The target was the FAD assembly factor SdhE from Gammaproteobacteria.

Target sequence: MSSFPEIRWQCRRGMRELDELLTRFLDTKYADSSSDVQDAFVELLKLSDPELVKLLLTPHRSQIEEINNIIDKIKN

Starting minibinder sequence: HNPGGIIPFKNAREIKNFVLDLYDLLVRRYGMSRRGAEKLMVEMIYEAREDGISDKEIEKLVKEFRRLIHQ

Backbone model:
Amino acid sequence: MSSFPEIRWQCRRGMRELDELLTRFLDTKYADSSSDVQDAFVELLKLSDPELVKLLLTPHRSQIEEINNIIDKIKN
Amino acid sequence: HNPGGIIPFKNAREIKNFVLDLYDLLVRRYGMSRRGAEKLMVEMIYEAREDGISDKEIEKLVKEFRRLIHQ
Repeated sequence: MSSFPEIRWQCRRGMRELDELLTRFLDTKYADSSSDVQDAFVELLKLSDPELVKLLLTPHRSQIEEINNIIDKIKN
Repeated sequence: HNPGGIIPFKNAREIKNFVLDLYDLLVRRYGMSRRGAEKLMVEMIYEAREDGISDKEIEKLVKEFRRLIHQ
């Protein structure tokens, strides 16, 4: 059984590119992140696939600082 | 309605250039199927209604995008 099963399910968008980035963050950084970062990741997963593609696969930014912060952590 | 706070596109020309570049990136670099990438870019164009782009311009953009990627 994998850690964080509900969150892990939400990482499965059906697009290999998104799934790999989101799952990598969950597997390597999420558990050791602050509660603020954990909460930001969960809120990020509520966004649409086009929104996630814009933020994760392009230089496009959000007006919301917390979203840009979690995006930067996922991309690094 | 913009829950991600994503910076809006200024106009239809900016959207067109963005989706054409992203389509190419998804297909050539990330290996996404052409059909899957086309569907996603069309969804992205429709979401631009939240950026204030008129329905008429949205439909024109979708037709133009599809024409350009099928050349």

All structures and outcomes below were predicted computationally, not measured, and real binding may differ.

## Design 1

Following G4M, I6T and F9Y, the binder was predicted to bind far more weakly than the starting design, which remained the incumbent. In the binder's N-terminal loop, the G4 backbone had hydrogen-bonded to target S62, I6 had rested against target E51, K54 and L55, and F9 against target K54 and H60. The variant could not be placed reliably. Added hydroxyls at positions 6 and 9 may have disturbed nonpolar packing.

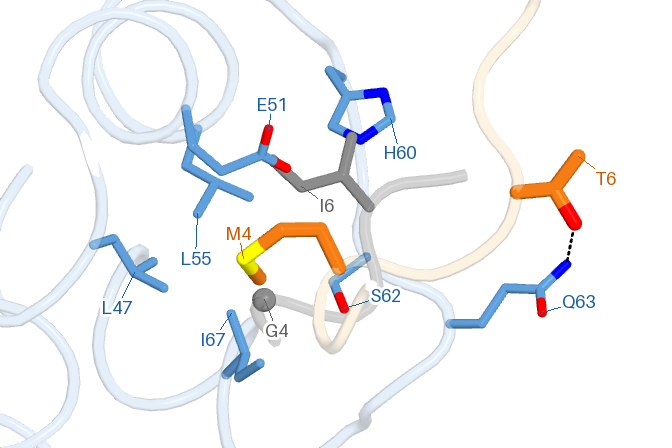
Binder replacements G4M and I6T (old side chains gray, new orange) near target L47, E51, L55 and S62 (blue). Only one of the repeated predictions is pictured each time, with dashes for its possible hydrogen bonds; the text goes by what most predictions agree on, which may be fewer bonds.

## Design 2

For P8L, F9Y and Y30M, the predicted binding verdict was much worse. Binder P8 had only grazed target Q63, whereas F9 had lain against target K54 and H60, and Y30, in helix 1, against target E17 and L57. No dependable binding geometry emerged, so a loss of proline's rigidity in the loop could not be distinguished from the changes to either aromatic residue.

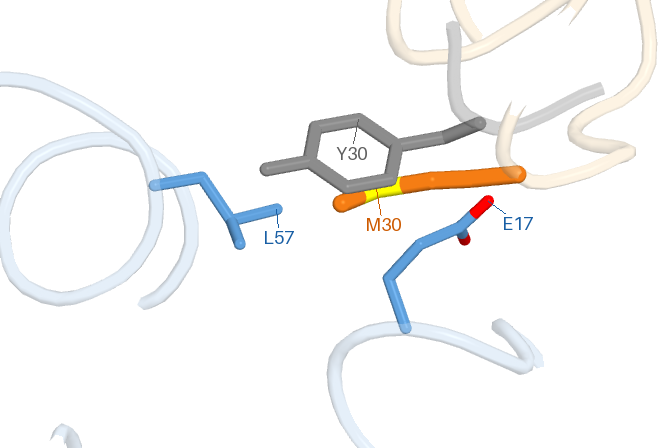
Binder replacement Y30M with target E17 and L57.

## Design 3

Once P3I and E47Y were introduced, the modelled interaction weakened greatly. Binder loop residue P3 had contacted target L47, while E47, in helix 2, had hydrogen-bonded to target S48 and leaned on target P50. A bulky phenol might not reproduce the carboxylate's hydrogen bond, although the variant's placement was too uncertain to show this.

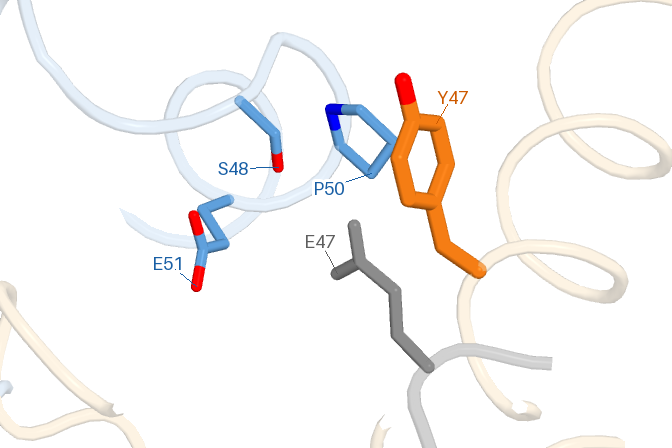
Binder replacement E47Y with target S48, P50 and E51.

## Design 4

I6F and L26I likely disfavored complex formation, with a plain decline in predicted binding. Binder I6 had fitted against target E51, K54 and L55, whereas L26, in helix 1, had scarcely reached target L57. The new contacts could not be established. The more extensive packing of I6 made a poorly fitting phenyl ring plausible, but a β-branched residue could also have disturbed the helix.

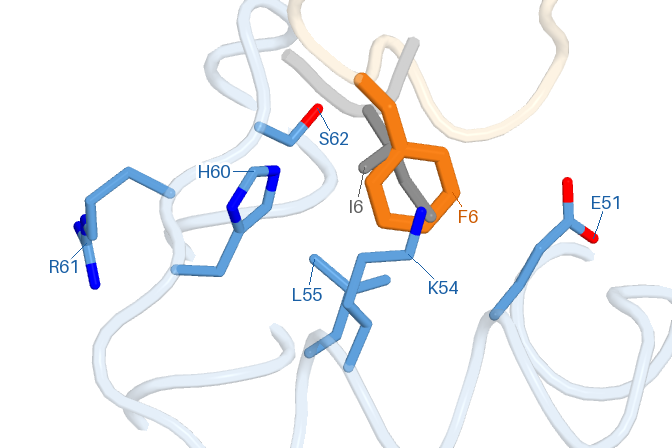
Binder replacement I6F near target E51, K54 and L55.

## Design 5

Following I7L, M32L and E47P, the binder was expected to bind much more weakly. Binder I7 had made backbone hydrogen bonds with target H60 and R61 and packed against R61 and S62, while binder loop residue M32 had touched target M15. No reliable complex was obtained. Proline removed the side chain that had bonded to target S48 and may also have distorted helix 2.

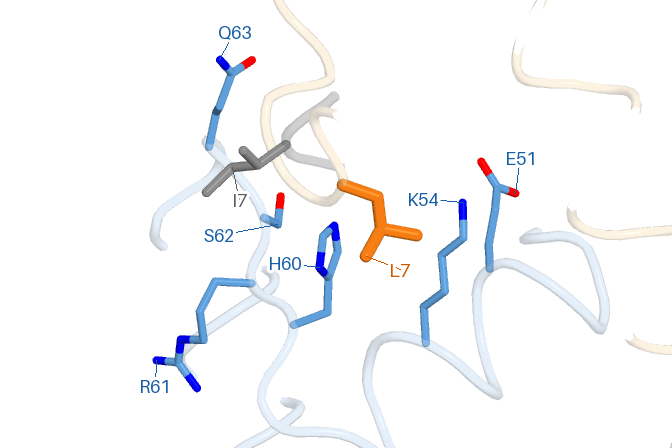
Binder replacement I7L, laid onto the earlier design's pose, near target H60, R61 and S62.

## Design 6

With P8S and Y30A in the binder, computed binding worsened sharply. Alanine was probably too short to reach target E17 and L57 as Y30 had done. Binder P8 had made only marginal contact with target Q63, so any effect of serine more plausibly involved loop flexibility. The variant's orientation on the target was uncertain, leaving both explanations open.

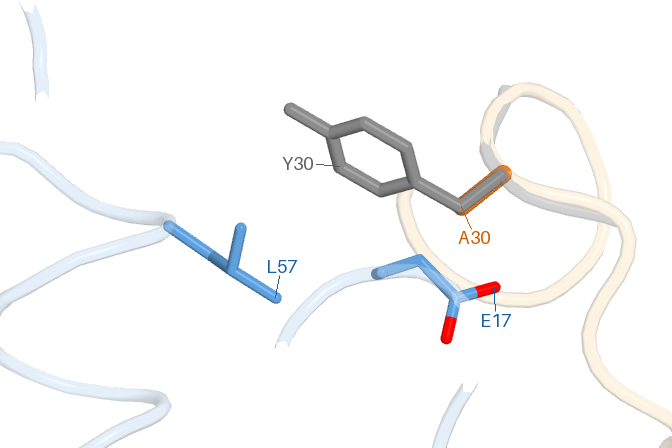
Binder replacement Y30A, laid onto the earlier design's pose, with target E17 and L57.

## Design 7

Once G4L and E43R were introduced into the binder, the predicted interaction strengthened, and this design became the incumbent. L4 kept the backbone hydrogen bond to target S62 and added packing against target E43, L44, L47 and I67. In helix 2, binder R43 settled against target P50, which the glutamate had only brushed. Binder I6 exchanged target E51 and K54 for L47, I7 gained target Q63, and M44 lost target K54.

Covering a largely hydrophobic patch with leucine, where glycine had offered no side chain, was a plausible source of the gain, although arginine's contribution was not separated from it.

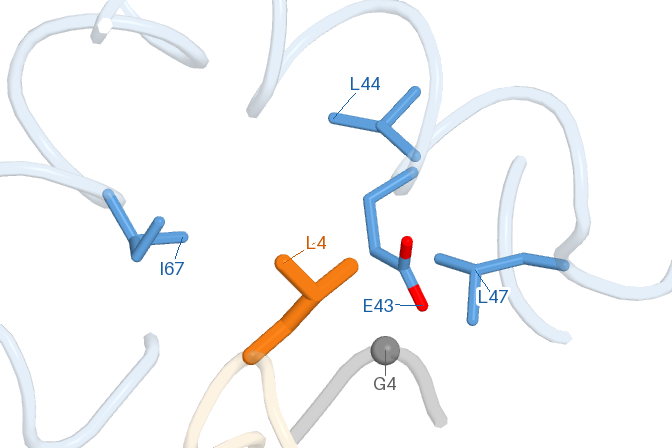
Binder replacement G4L, with the old binder laid onto the new pose, among target E43, L44, L47 and I67.

## Design 8

R13E, K39E and M41L were predicted to favor complex formation, and all were carried forward in the new incumbent. Neither position 13 in helix 1 nor positions 39 and 41 in helix 2 touched the target consistently, before or after, and binder L40 lost its contact with target M15. The contacts did not explain the improvement, which may have involved the binder's net charge or internal packing.

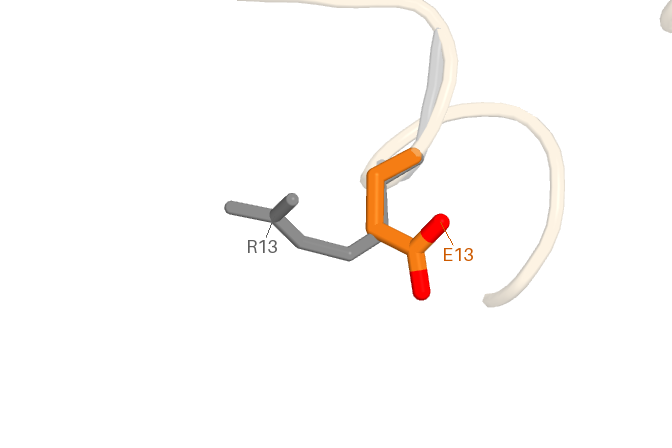
Binder replacement R13E, with no target residue close enough to be drawn.

## Design 9

Following L4F and R43Y, the binder was predicted to bind far more weakly than the incumbent. L4 had occupied the patch formed by target E43, L44, L47 and I67, and binder R43 had rested on target P50. Rigid aromatic rings might have fitted less readily at one or both sites, but the variant yielded no trustworthy arrangement to inspect.

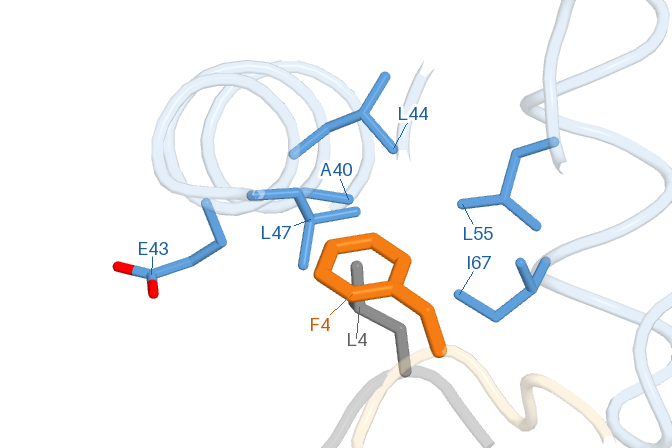
Binder replacement L4F near target E43, L44, L47 and I67.

## Design 10

For F9Y and E47D, the computed binding verdict was much worse, and the bound geometry was unresolved. Binder F9 had packed against target K54 and H60. Binder E47 had bonded to target S48 and touched P50, close to the like charge of target E51. Aspartate kept that charge but may have been too short for the hydrogen bond. Alternatively, the tyrosine hydroxyl, also present in designs 1 and 2, may have been responsible.

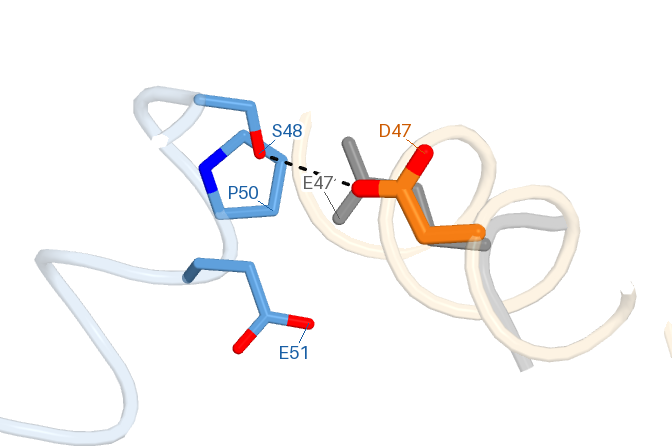
Binder replacement E47D with target S48, P50 and E51.

## Design 11

Once L22F and Y30N were introduced into helix 1, the modelled interaction weakened substantially. Binder L22 had sat against target V53 and T58, while Y30 had contacted target E17 and L57 and formed a backbone hydrogen bond with target R16. Phenylalanine may have crowded the former site, and asparagine offered little nonpolar surface to the latter. Neither new side chain could be located with confidence.

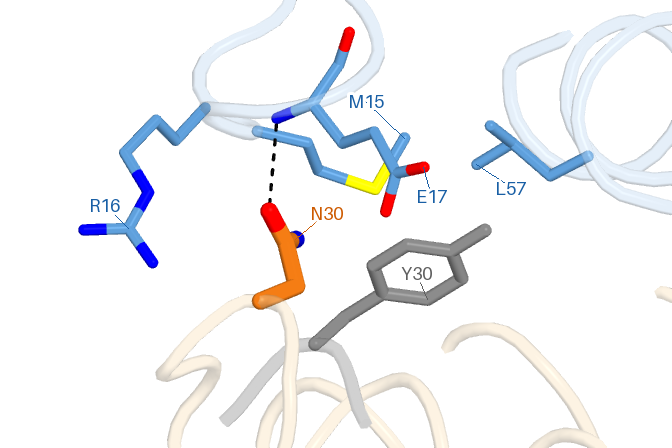
Binder replacement Y30N with target M15, R16, E17 and L57.

## Design 12

I7D, Y30N and R43N likely disfavored complex formation, by a large predicted margin. Binder I7 had lain along target R61, S62 and Q63, Y30 against target E17 and L57, and R43 against target P50. Short polar side chains probably reduced packing in the loop and both helices at once, although no well-defined complex was available to confirm this.

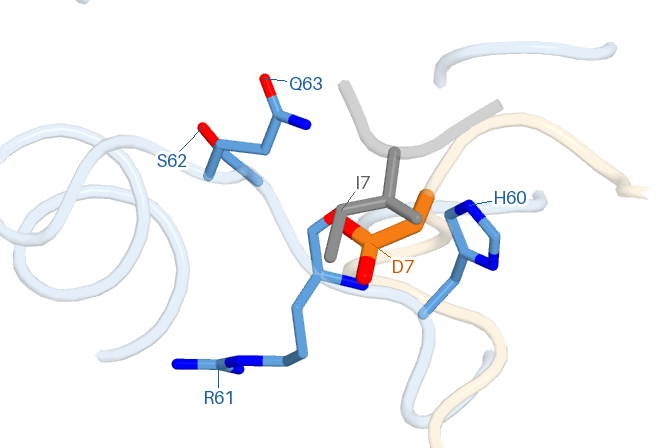
Binder replacement I7D, laid onto the earlier design's pose, with target H60, R61, S62 and Q63.

## Design 13

Following L22M and E47Q, the binder was expected to bind much more weakly, and its position on the target became uncertain. Glutamine removed the like charge near target E51 and could in principle still hydrogen-bond to target S48. Either the carboxylate suited that bond better, or flexible methionine was a poor substitute for leucine against target V53 and T58; this pairing could not distinguish such possibilities.

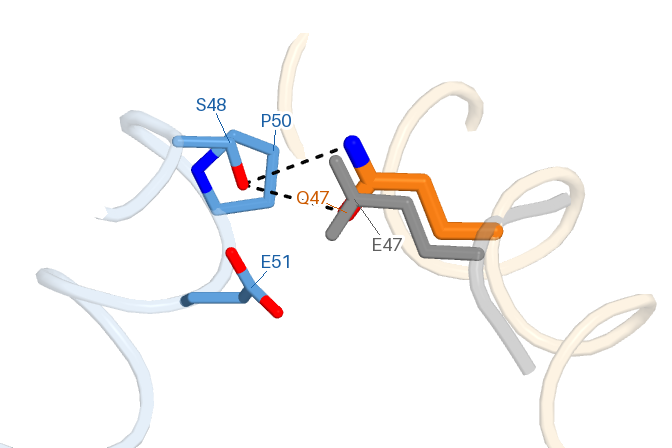
Binder replacement E47Q with target S48, P50 and E51.

## Design 14

With I15L and Y30L in helix 1, predicted binding improved, and this design became the incumbent. Binder L30 kept contact with target E17 but lost tyrosine's packing against target L57 and the backbone hydrogen bond to target R16. Binder L40 regained target M15, while position 15 had no persistent target contact in either form. These shifts did not clearly explain the gain, and either leucine might have improved how the helix was seated.

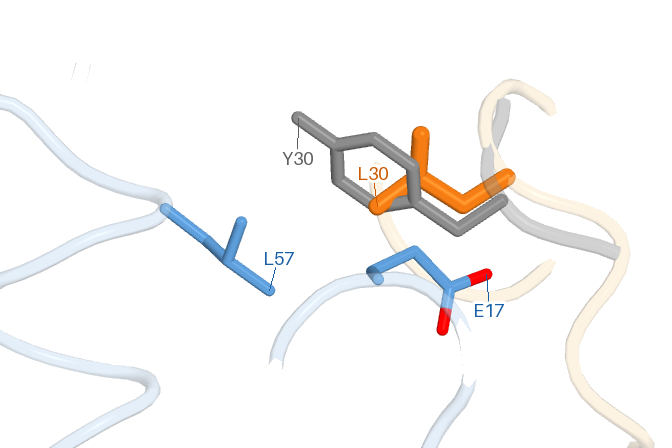
Binder replacement Y30L with target E17 and L57.

## Design 15

Once L4F, I7E and D24E were introduced, the computed interaction weakened. Binder F4 retained all of leucine's contacts, indicating that the ring could be accommodated. E7 preserved the backbone hydrogen bonds to target H60 and R61 but packed against H60 instead of R61, S62 and Q63. Binder I6 traded target L47 for E51, and position 24 in helix 1 remained without steady contact. Altered packing at position 7 was a plausible, though not isolated, cause.

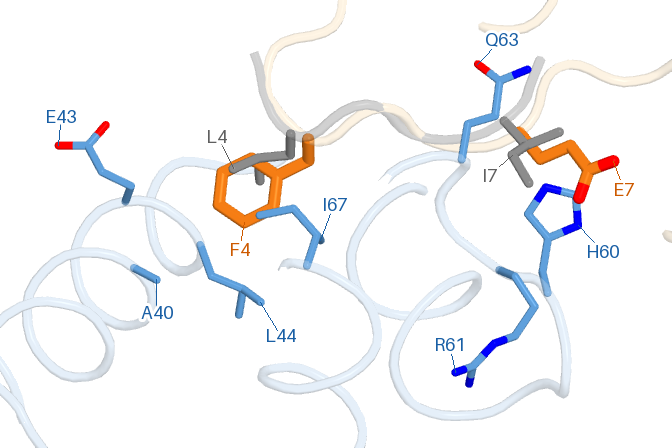
Binder replacements L4F and I7E near target E43, L44, H60, R61, Q63 and I67.

## Design 16

I7P, E13R and L30Y were predicted to disfavor complex formation strongly. Binder P7 only skimmed target H60 and R61, and isoleucine's backbone hydrogen bonds disappeared. Nearby, L4 lost target E43, I6 lost target L47, and F9 lost target H60. Proline lacks an amide hydrogen and restricts the backbone, so it probably loosened the loop. The reversions may also have contributed, although Y30 recovered target L57 and R13 made no lasting target contact.

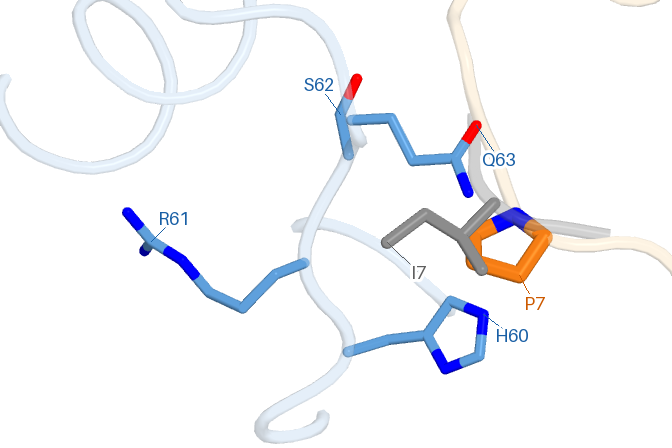
Binder replacement I7P with target H60, R61, S62 and Q63.

## Design 17

Following I6Q, L30R and E47I, the binder was predicted to bind far more weakly, and the incumbent was retained. Binder I6 had packed against target L47 and L55, a nonpolar surface probably ill suited to glutamine. Isoleucine at position 47 could not supply a side-chain hydrogen bond to target S48. Whether R30 paired with target E17, which L30 had touched, was unknown because the complex was poorly defined.

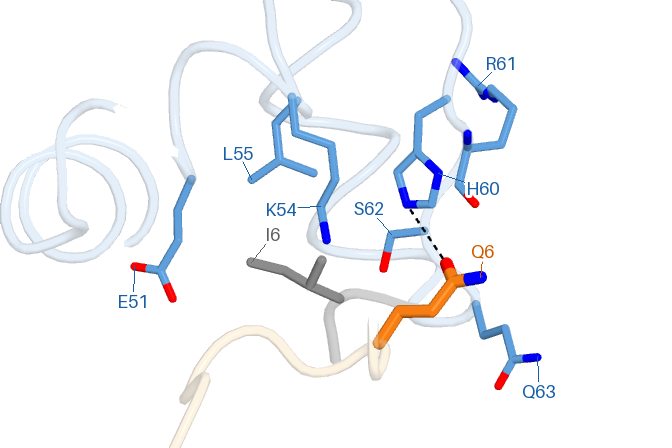
Binder replacement I6Q near target E51, K54, L55 and H60.

## Final design and target preferences

Design 14 was the best overall, with a confidently modelled interface and far better predicted binding than the starting design. It carried G4L, R13E, I15L, Y30L, K39E, M41L and E43R.

Final sequence: HNPLGIIPFKNAEELKNFVLDLYDLLVRRLGMSRRGAEELLVRMIYEAREDGISDKEIEKLVKEFRRLIHQ

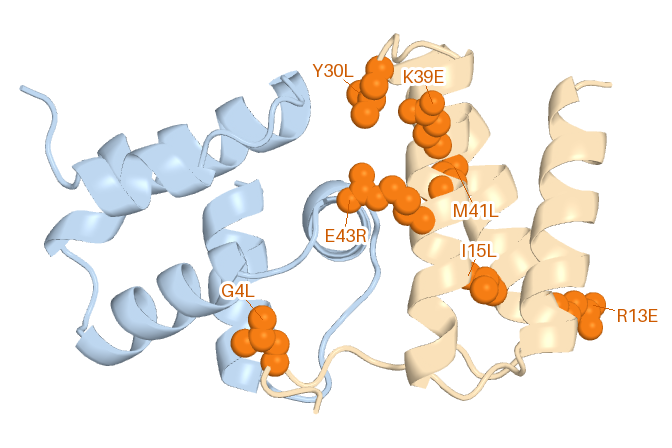
The final complex, with the target pale blue, the binder pale orange and side chains that differ from the start as orange spheres.

The predictions favored a binder loop whose backbone, at positions 4, 5 and 7, hydrogen-bonded along target H60 to Q63 while presenting nonpolar side chains. These were leucine at position 4 against target L44, L47 and I67, isoleucine at 6 against target L47 and L55, isoleucine at 7 along target R61 to Q63, and phenylalanine at 9 against target K54 and H60.

Beyond this loop, the favored surface was also largely hydrophobic. Binder F18 and L22 covered target V53, K54, T58 and H60, L30 met target E17, and M32, L40 and M44 spanned target M15, D49, P50, V53 and K54. Long charged side chains completed the interface, with binder R43 on target P50 and binder E47 bonded to target S48, even though binder E47 and E50 lay near the like charge of target E51.

The predictions disfavored designs with proline, leucine or an acidic residue at position 7, a polar or aromatic residue at 6, tyrosine at 9, phenylalanine or methionine at 22, alanine, asparagine, methionine or arginine at 30, or any tested replacement of E47. Because replacements were always made together, these preferences were inferred from combinations rather than established for single residues.